# Reading a nanobody interface with a DUF3558 family protein

The target was a DUF3558 family protein from Rhodococcus gannanensis, possibly a single domain of it: MVAGFVFTSVLLVGCGTETVSGEAVGAPESASAGSGPFDGCVGIPDEALAAAGLDPTKKAPDEESGTLGWTICTVEGDGVYLMIAGTDMTLDGVRADSLTIDHRDVEVAGRLAVQHRRLYDTVEESCILAFGSAQGVTMLRLDAKLSNSDPGDLCLSLSDRAVGLVPYLPS

The starting binder was a 115-residue nanobody (VHH): EVQLVESGGGLVQAGESLRLSCAASGSTEIINMMGWYRQPPGKQREGVAAITIDGETVYAESVKGRFAISKANAKNTVYLQMNSLRPEDTAVYYCKVSGIRAAYWGQGTQVTVSS

Computed backbone of the complex, before any changes:
Amino acid sequence: MVAGFVFTSVLLVGCGTETVSGEAVGAPESASAGSGPFDGCVGIPDEALAAAGLDPTKKAPDEESGTLGWTICTVEGDGVYLMIAGTDMTLDGVRADSLTIDHRDVEVAGRLAVQHRRLYDTVEESCILAFGSAQGVTMLRLDAKLSNSDPGDLCLSLSDRAVGLVPYLPS
Amino acid sequence: EVQLVESGGGLVQAGESLRLSCAASGSTEIINMMGWYRQPPGKQREGVAAITIDGETVYAESVKGRFAISKANAKNTVYLQMNSLRPEDTAVYYCKVSGIRAAYWGQGTQVTVSS
């Protein structure tokens, strides 16, 4: 009679809540998370921003957002603003977010992105691409300036601009 | 979860001024753009003025030189100074606050300009 069926096979080595035990670490030693969410003001070269039709002399980091777990850089372009935002979300979290709509998986420069927009925005006001990585999510949001009376298809414009930016986003 | 409190609307005579204010409170969601939109009777809602995270202001052509948008970052409050009001400025005025994931709209405040 085999009494040895063991249910405890993966009893794991690091049941998470222990911080103080020096060895209890099933910790992701490899992922030494470094400096937090992606910073688009630093991580994207000025030349890539310029090639995407943006003015790198008009980059504006948002220093207050870091205390909220977001790293935000806004870059002005002709008739538009591009916001580059890094955070600890997942792409599934982006898809499940009830404050956003029109989620659609697209491919930009060979990478999967979730195209979407904010719940109360029209398609003429903004478009967002969210890219997942081991570090979290990077969002690119293109906003039309109010002075731009005919911005065209913002999602098409965003995808076109993003082609040269994607290589610099975390993967 | 962002709550918007609008104030300052009312009935005025042509040529007079009003100052609208909108305070955002509640959620810790990041706020990176604030603005004013209006819906005239029987027309679609239209943008009036906005101020971006880097402080740039933009105005609809119909209000340039008469309206001024400003903000007080420490209070998450945006203001719209409306001078030299005309009957065509009659509308419900909406505050809009943009965060990372969503935009929030106020309930609207009526501005009526009589001739």

The site on the target included a helical stretch bearing Ser65 and Leu68, with Trp70 nearby, and strands presenting Ile72, Tyr81, Met83 and Arg141. Around these lay loops carrying Asp97 and Leu99, Arg118 to Glu124, and Lys145 to Ser147. All structures and outcomes here were predicted by computer, and none was measured in the laboratory.

Each mutant was compared with the parent sequence, meaning the best binder up to that point. Numbering runs sequentially along each chain and follows no antibody scheme.

## 1. Alanine 103 to tryptophan

Changing alanine 103 to tryptophan in CDR3 gave a predicted loss, and the parent sequence was kept. The alanine had only grazed target Arg118, Tyr120 and Asp121. The mutant could not be placed reliably on the target, perhaps because the indole ring was too large for that space.

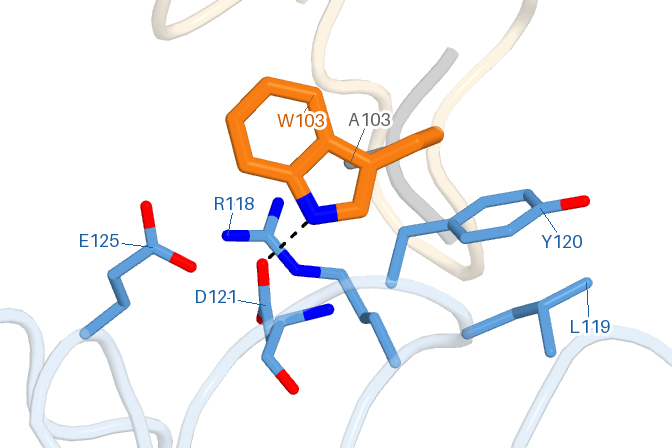
Alanine 103 to tryptophan near target Arg118, Tyr120 and Asp121, with the old side chain gray, the new one orange and target residues blue. Throughout, dashed lines are the polar contacts of just the one model drawn; the text goes by what most predictions agree on, which may be fewer bonds.

## 2. Alanine 103 to valine

Changing alanine 103 to valine gave a predicted gain, and this mutant became the parent sequence. Valine sat snugly against target Arg118, Tyr120 and Asp121, while binder Ser98 gained hydrogen bonds to target Arg118 and Arg141. Two extra methyl groups apparently filled the gap without overcrowding it.

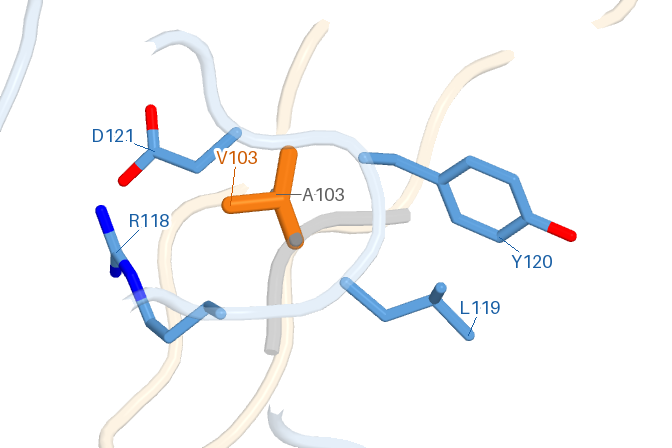
Alanine 103 to valine beside target Arg118, Leu119, Tyr120 and Asp121.

## 3. Arginine 101 to aspartate

With arginine 101 changed to aspartate in CDR3, the binder was far less likely to bind, by the model, and the change was dropped. The arginine had lain against target Trp70 and Leu99 and formed a salt bridge with target Asp97. No dependable complex emerged for the mutant, plausibly because two carboxylates would repel each other here.

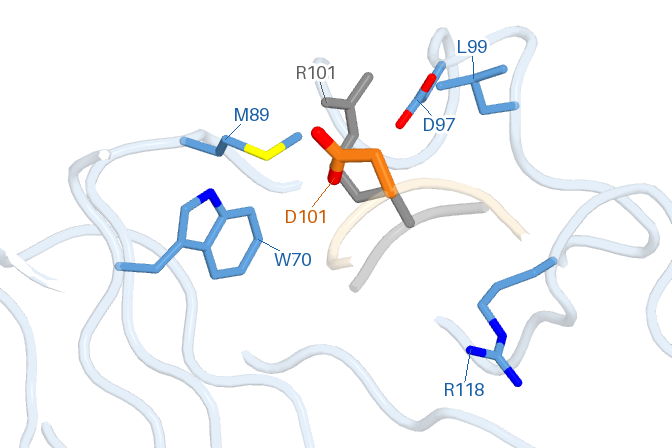
Arginine 101 to aspartate, overlaid on the parent's pose, near target Trp70, Asp97 and Leu99.

## 4. Isoleucine 30 to glycine

Replacing isoleucine 30 with glycine in CDR1 brought a large predicted loss, so isoleucine stayed. It had nestled among target Ser65, Leu68, Trp70 and Ile72, whereas the mutant's placement was uncertain. Glycine probably left this mostly hydrophobic patch uncovered and may also have loosened the loop.

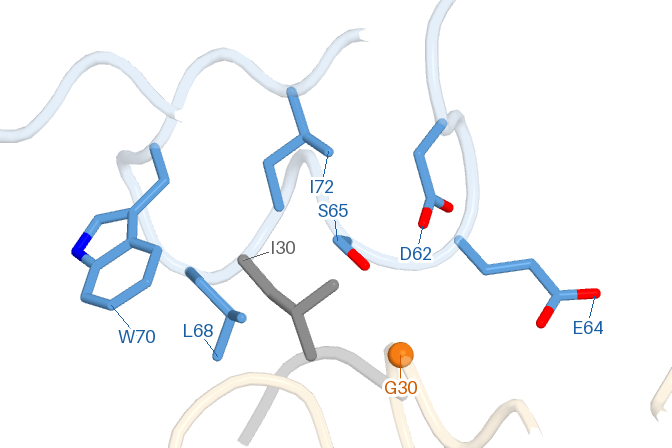
Isoleucine 30 to glycine beside target Ser65, Leu68, Trp70 and Ile72.

## 5. Threonine 28 to isoleucine, alanine 50 to isoleucine

When threonine 28 in CDR1 and alanine 50 in CDR2 both became isoleucine, the modelled interface deteriorated sharply, and neither change was kept. The threonine had only brushed target Leu68, while the alanine had rested against target Leu146. Crowding at position 50 is conceivable, but the mutant gave no trustworthy arrangement, and the two changes could not be separated.

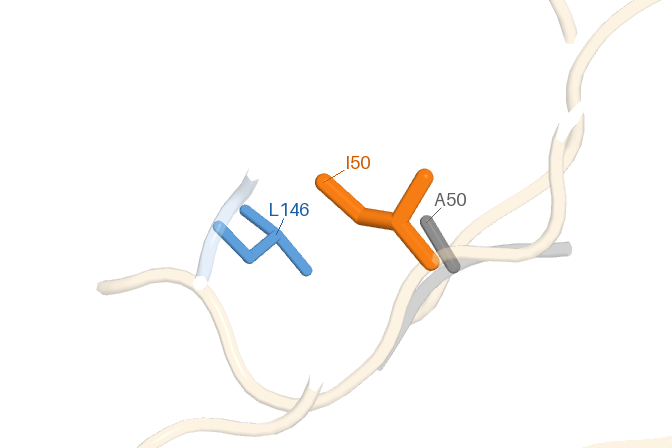
Alanine 50 to isoleucine, overlaid on the parent's pose, near target Leu146.

## 6. Glutamate 29 to glycine, glycine 99 to threonine

Changing glutamate 29 to glycine in CDR1 and glycine 99 to threonine in CDR3 was expected to hurt greatly, and the parent sequence stood. The glutamate had made slight contact with target Leu68, while the backbone of binder Gly99 had hydrogen-bonded to target Arg118 and Arg141. The mutant found no convincing position. A branched side chain might have disturbed that close backbone approach, although added flexibility in CDR1 could also have mattered.

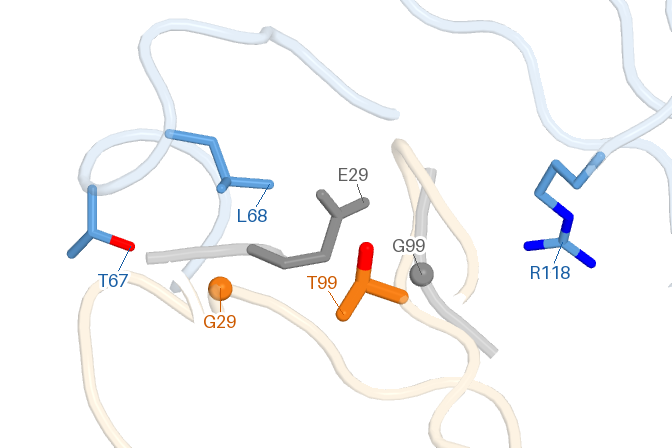
Glycine 99 to threonine and glutamate 29 to glycine, with target Thr67, Leu68 and Arg118.

## 7. Isoleucine 30 to valine, valine 58 to aspartate

The mutant combining isoleucine 30 to valine with valine 58 to aspartate was expected to be a much stronger binder, and it became the parent sequence. Binder Val30 kept the isoleucine's partners. In CDR2, Val58 had simply leaned on target Leu146 and Ser147. Its replacement lay against target Lys145 and Leu146 and hydrogen-bonded to the backbone of Leu146 and Ser147, as well as the Ser147 side chain.

Elsewhere, binder Tyr37 and Arg45 met target Val123, and binder Ser98 lost its bond to target Arg141. A carboxylate suits a loop offering hydrogen-bond donors, which suggests an explanation, but neither change was tested alone.

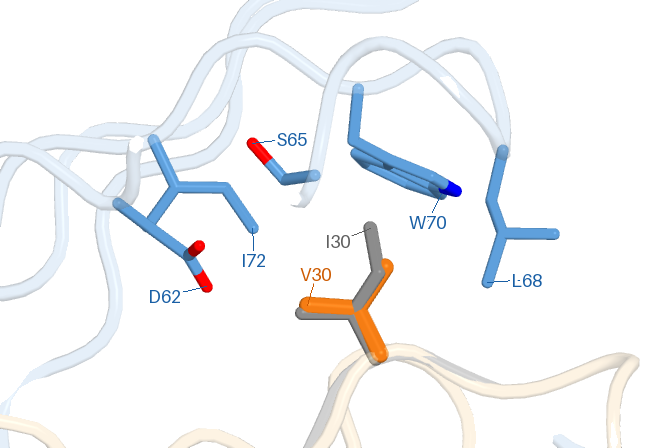
Isoleucine 30 to valine among target Ser65, Leu68, Trp70 and Ile72.

## 8. Valine 30 to proline, alanine 102 to threonine

The modelled interface improved when valine 30 became proline and alanine 102 became threonine, and both changes entered the parent sequence. Proline covered the same target patch as valine, and threonine in CDR3 retained the contact with target Leu99. Binder Lys96 moved near the like-charged target Arg118. These contacts did not explain the gain, though proline may have stiffened CDR1.

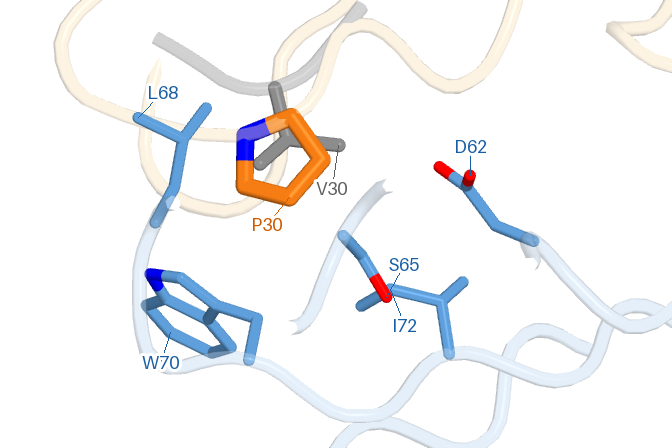
Valine 30 to proline among target Ser65, Leu68, Trp70 and Ile72.

## 9. Aspartate 54 to serine, glutamate 56 to phenylalanine

Changing aspartate 54 to serine and glutamate 56 to phenylalanine in CDR2 left predicted binding about level, and the pair was not adopted. Serine loosened the contact with target Ala60. Phenylalanine removed a negative charge near target Glu76 and spread across target Lys58, Lys59, Ala60, Glu76 and Tyr81. A broader contact thus brought no net benefit.

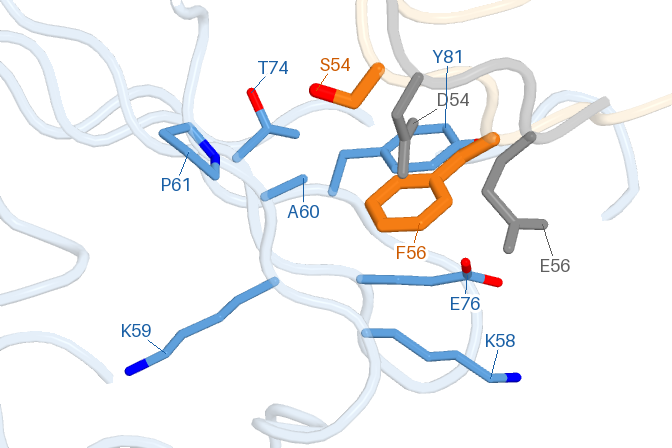
Glutamate 56 to phenylalanine and aspartate 54 to serine near target Lys58, Lys59, Ala60, Glu76 and Tyr81.

## 10. Tyrosine 59 to histidine

Tyrosine 59 to histidine in CDR2 was expected neither to help nor to hurt, so tyrosine remained. Both residues merely skimmed target Leu146 and Ser147, suggesting a peripheral position.

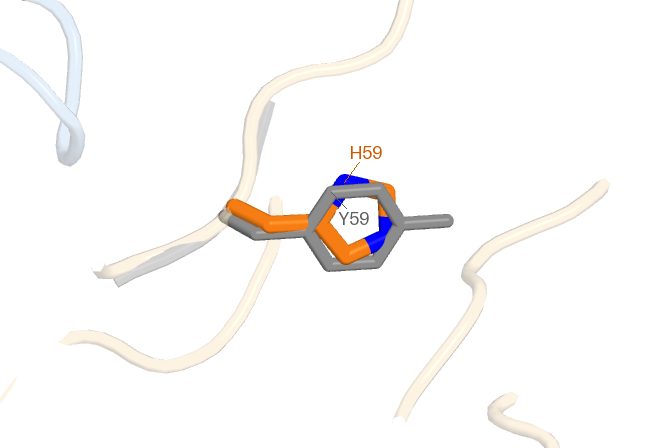
Tyrosine 59 to histidine, with no target residue close enough to be drawn.

## 11. Isoleucine 53 to glycine, arginine 101 to methionine

With isoleucine 53 changed to glycine and arginine 101 to methionine, the binder was about as likely to bind, by the model, and the parent sequence was retained. Position 53 in CDR2 lost a faint contact with target Asp62. Methionine gave up the salt bridge but lay against target Trp70, Met89, Asp97 and Met139, perhaps compensating through nonpolar contact. Binder Tyr37 shifted from target Glu124 to Glu125, and binder Asn32 lost its hydrogen bond to target Thr74.

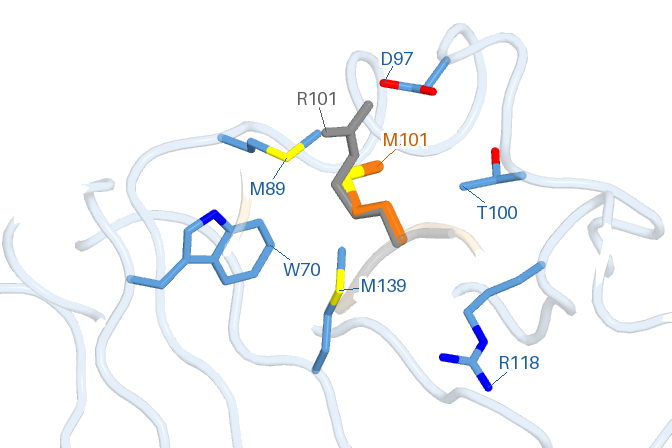
Arginine 101 to methionine among target Trp70, Met89, Asp97 and Met139.

## 12. Asparagine 32 to valine, aspartate 54 to serine

Asparagine 32 to valine, together with aspartate 54 to serine, produced no clear predicted gain or loss and was not carried forward. Valine in CDR1 still touched target Met83 but could not reproduce the asparagine's hydrogen bonds to target Thr74 and Arg141. Serine again eased away from target Ala60. New contacts, from binder Arg101 to target Met139 and from the binder's Thr102 backbone to target Arg118, may have offset these losses.

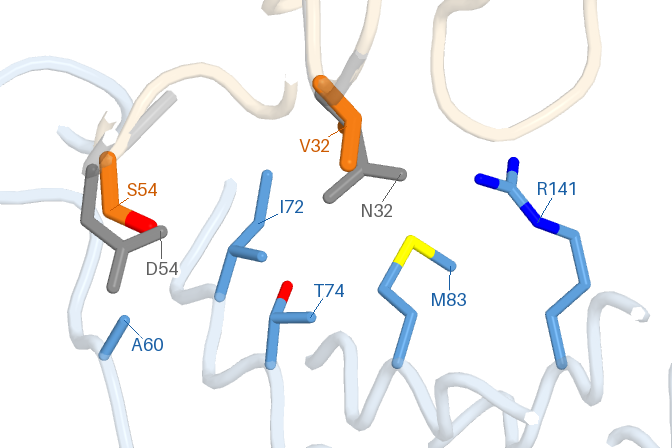
Asparagine 32 to valine and aspartate 54 to serine, with target Ala60, Thr74, Met83 and Arg141.

## 13. Glutamate 29 to glutamine, threonine 102 to serine

The modelled interface held steady when glutamate 29 became glutamine and threonine 102 became serine, and the parent sequence stayed. Position 29 remained marginal to target Leu68, so its charge seemed unimportant. Serine, lacking a methyl group, touched target Leu99 more lightly, while binder Arg101 moved from target Trp70 toward Val94 and Asp97.

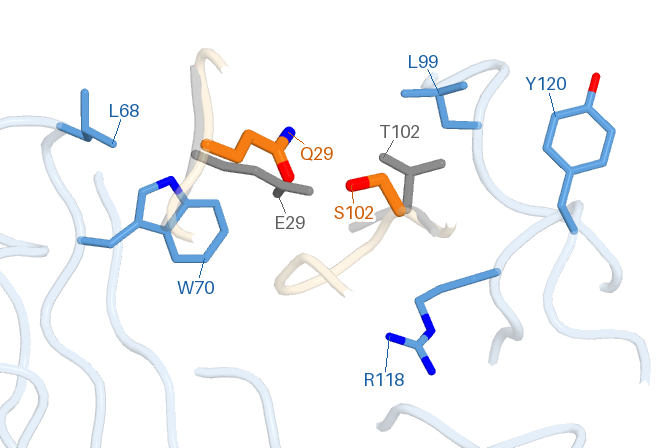
Threonine 102 to serine and glutamate 29 to glutamine, with target Leu68, Trp70, Leu99 and Arg118.

## 14. Aspartate 54 to serine

On its own, aspartate 54 to serine made little predicted difference and was set aside. Its contact with target Ala60 faded once more, so that contact appeared dispensable. This also made it less likely that serine had masked a real effect in mutants 9 and 12.

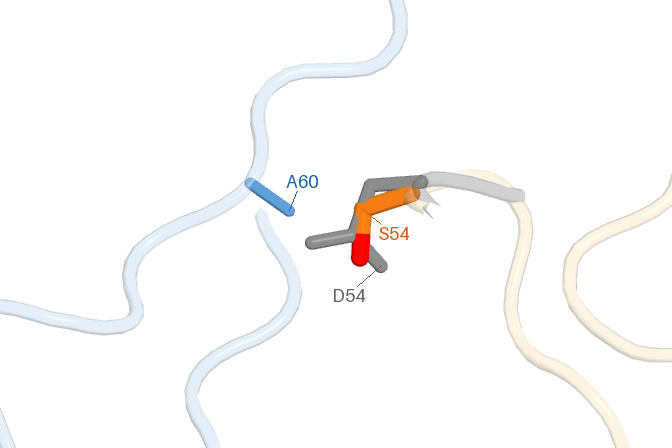
Aspartate 54 to serine beside target Ala60.

## 15. Arginine 101 to serine, threonine 102 to serine

Changing both arginine 101 and threonine 102 to serine was expected to give a binder of similar strength, and the parent sequence was kept. Binder Ser101 lost the contact with target Trp70 and the salt bridge to target Asp97. Binder Ser102 traded its contact with target Leu99 for a backbone hydrogen bond to target Arg118, and binder Ala50 settled against target Leu146. The salt bridge therefore seemed optional, pointing to the added negative charge as the likelier problem in mutant 3.

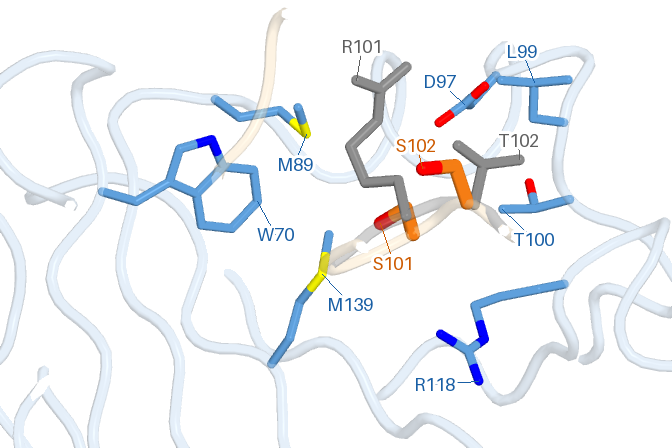
Arginine 101 to serine and threonine 102 to serine near target Trp70, Asp97, Leu99 and Arg118.

## What the predictions favored

The best design was mutant 8: EVQLVESGGGLVQAGESLRLSCAASGSTEPINMMGWYRQPPGKQREGVAAITIDGETDYAESVKGRFAISKANAKNTVYLQMNSLRPEDTAVYYCKVSGIRTVYWGQGTQVTVSS

It differed from the start at Pro30, Asp58, Thr102 and Val103, had a confidently modelled interface, and was expected to be a much stronger binder.

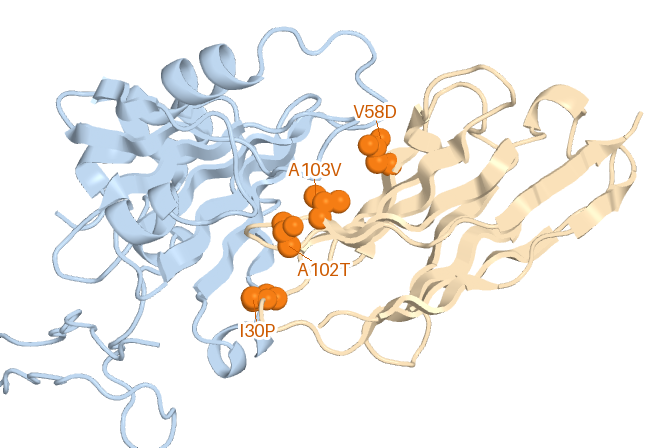
The final complex, with the target pale blue, the binder pale orange and side chains that differ from the start as orange spheres.

The predictions favored a nonpolar side chain at binder position 30, covering target Leu68, Trp70 and Ile72, and a modest branched one at 103, against target Arg118, Tyr120 and Asp121. Aspartate at 58, hydrogen-bonded to the target's Leu146 and Ser147, belonged to the pair with the largest predicted gain. In CDR3, the binder's Gly99 backbone engaged target Arg118 and Arg141, while its Ile100, never varied, lay against target Trp70, Ile72 and Met83.

Binder position 101 accepted arginine, methionine or serine, and 102 accepted small residues. The changes tried at 32, 53, 54, 56 and 59 had little net effect. The predictions argued against glycine at 30, aspartate at 101 and tryptophan at 103. Larger side chains at 50 and 99 also looked risky, although each was tried only alongside another change.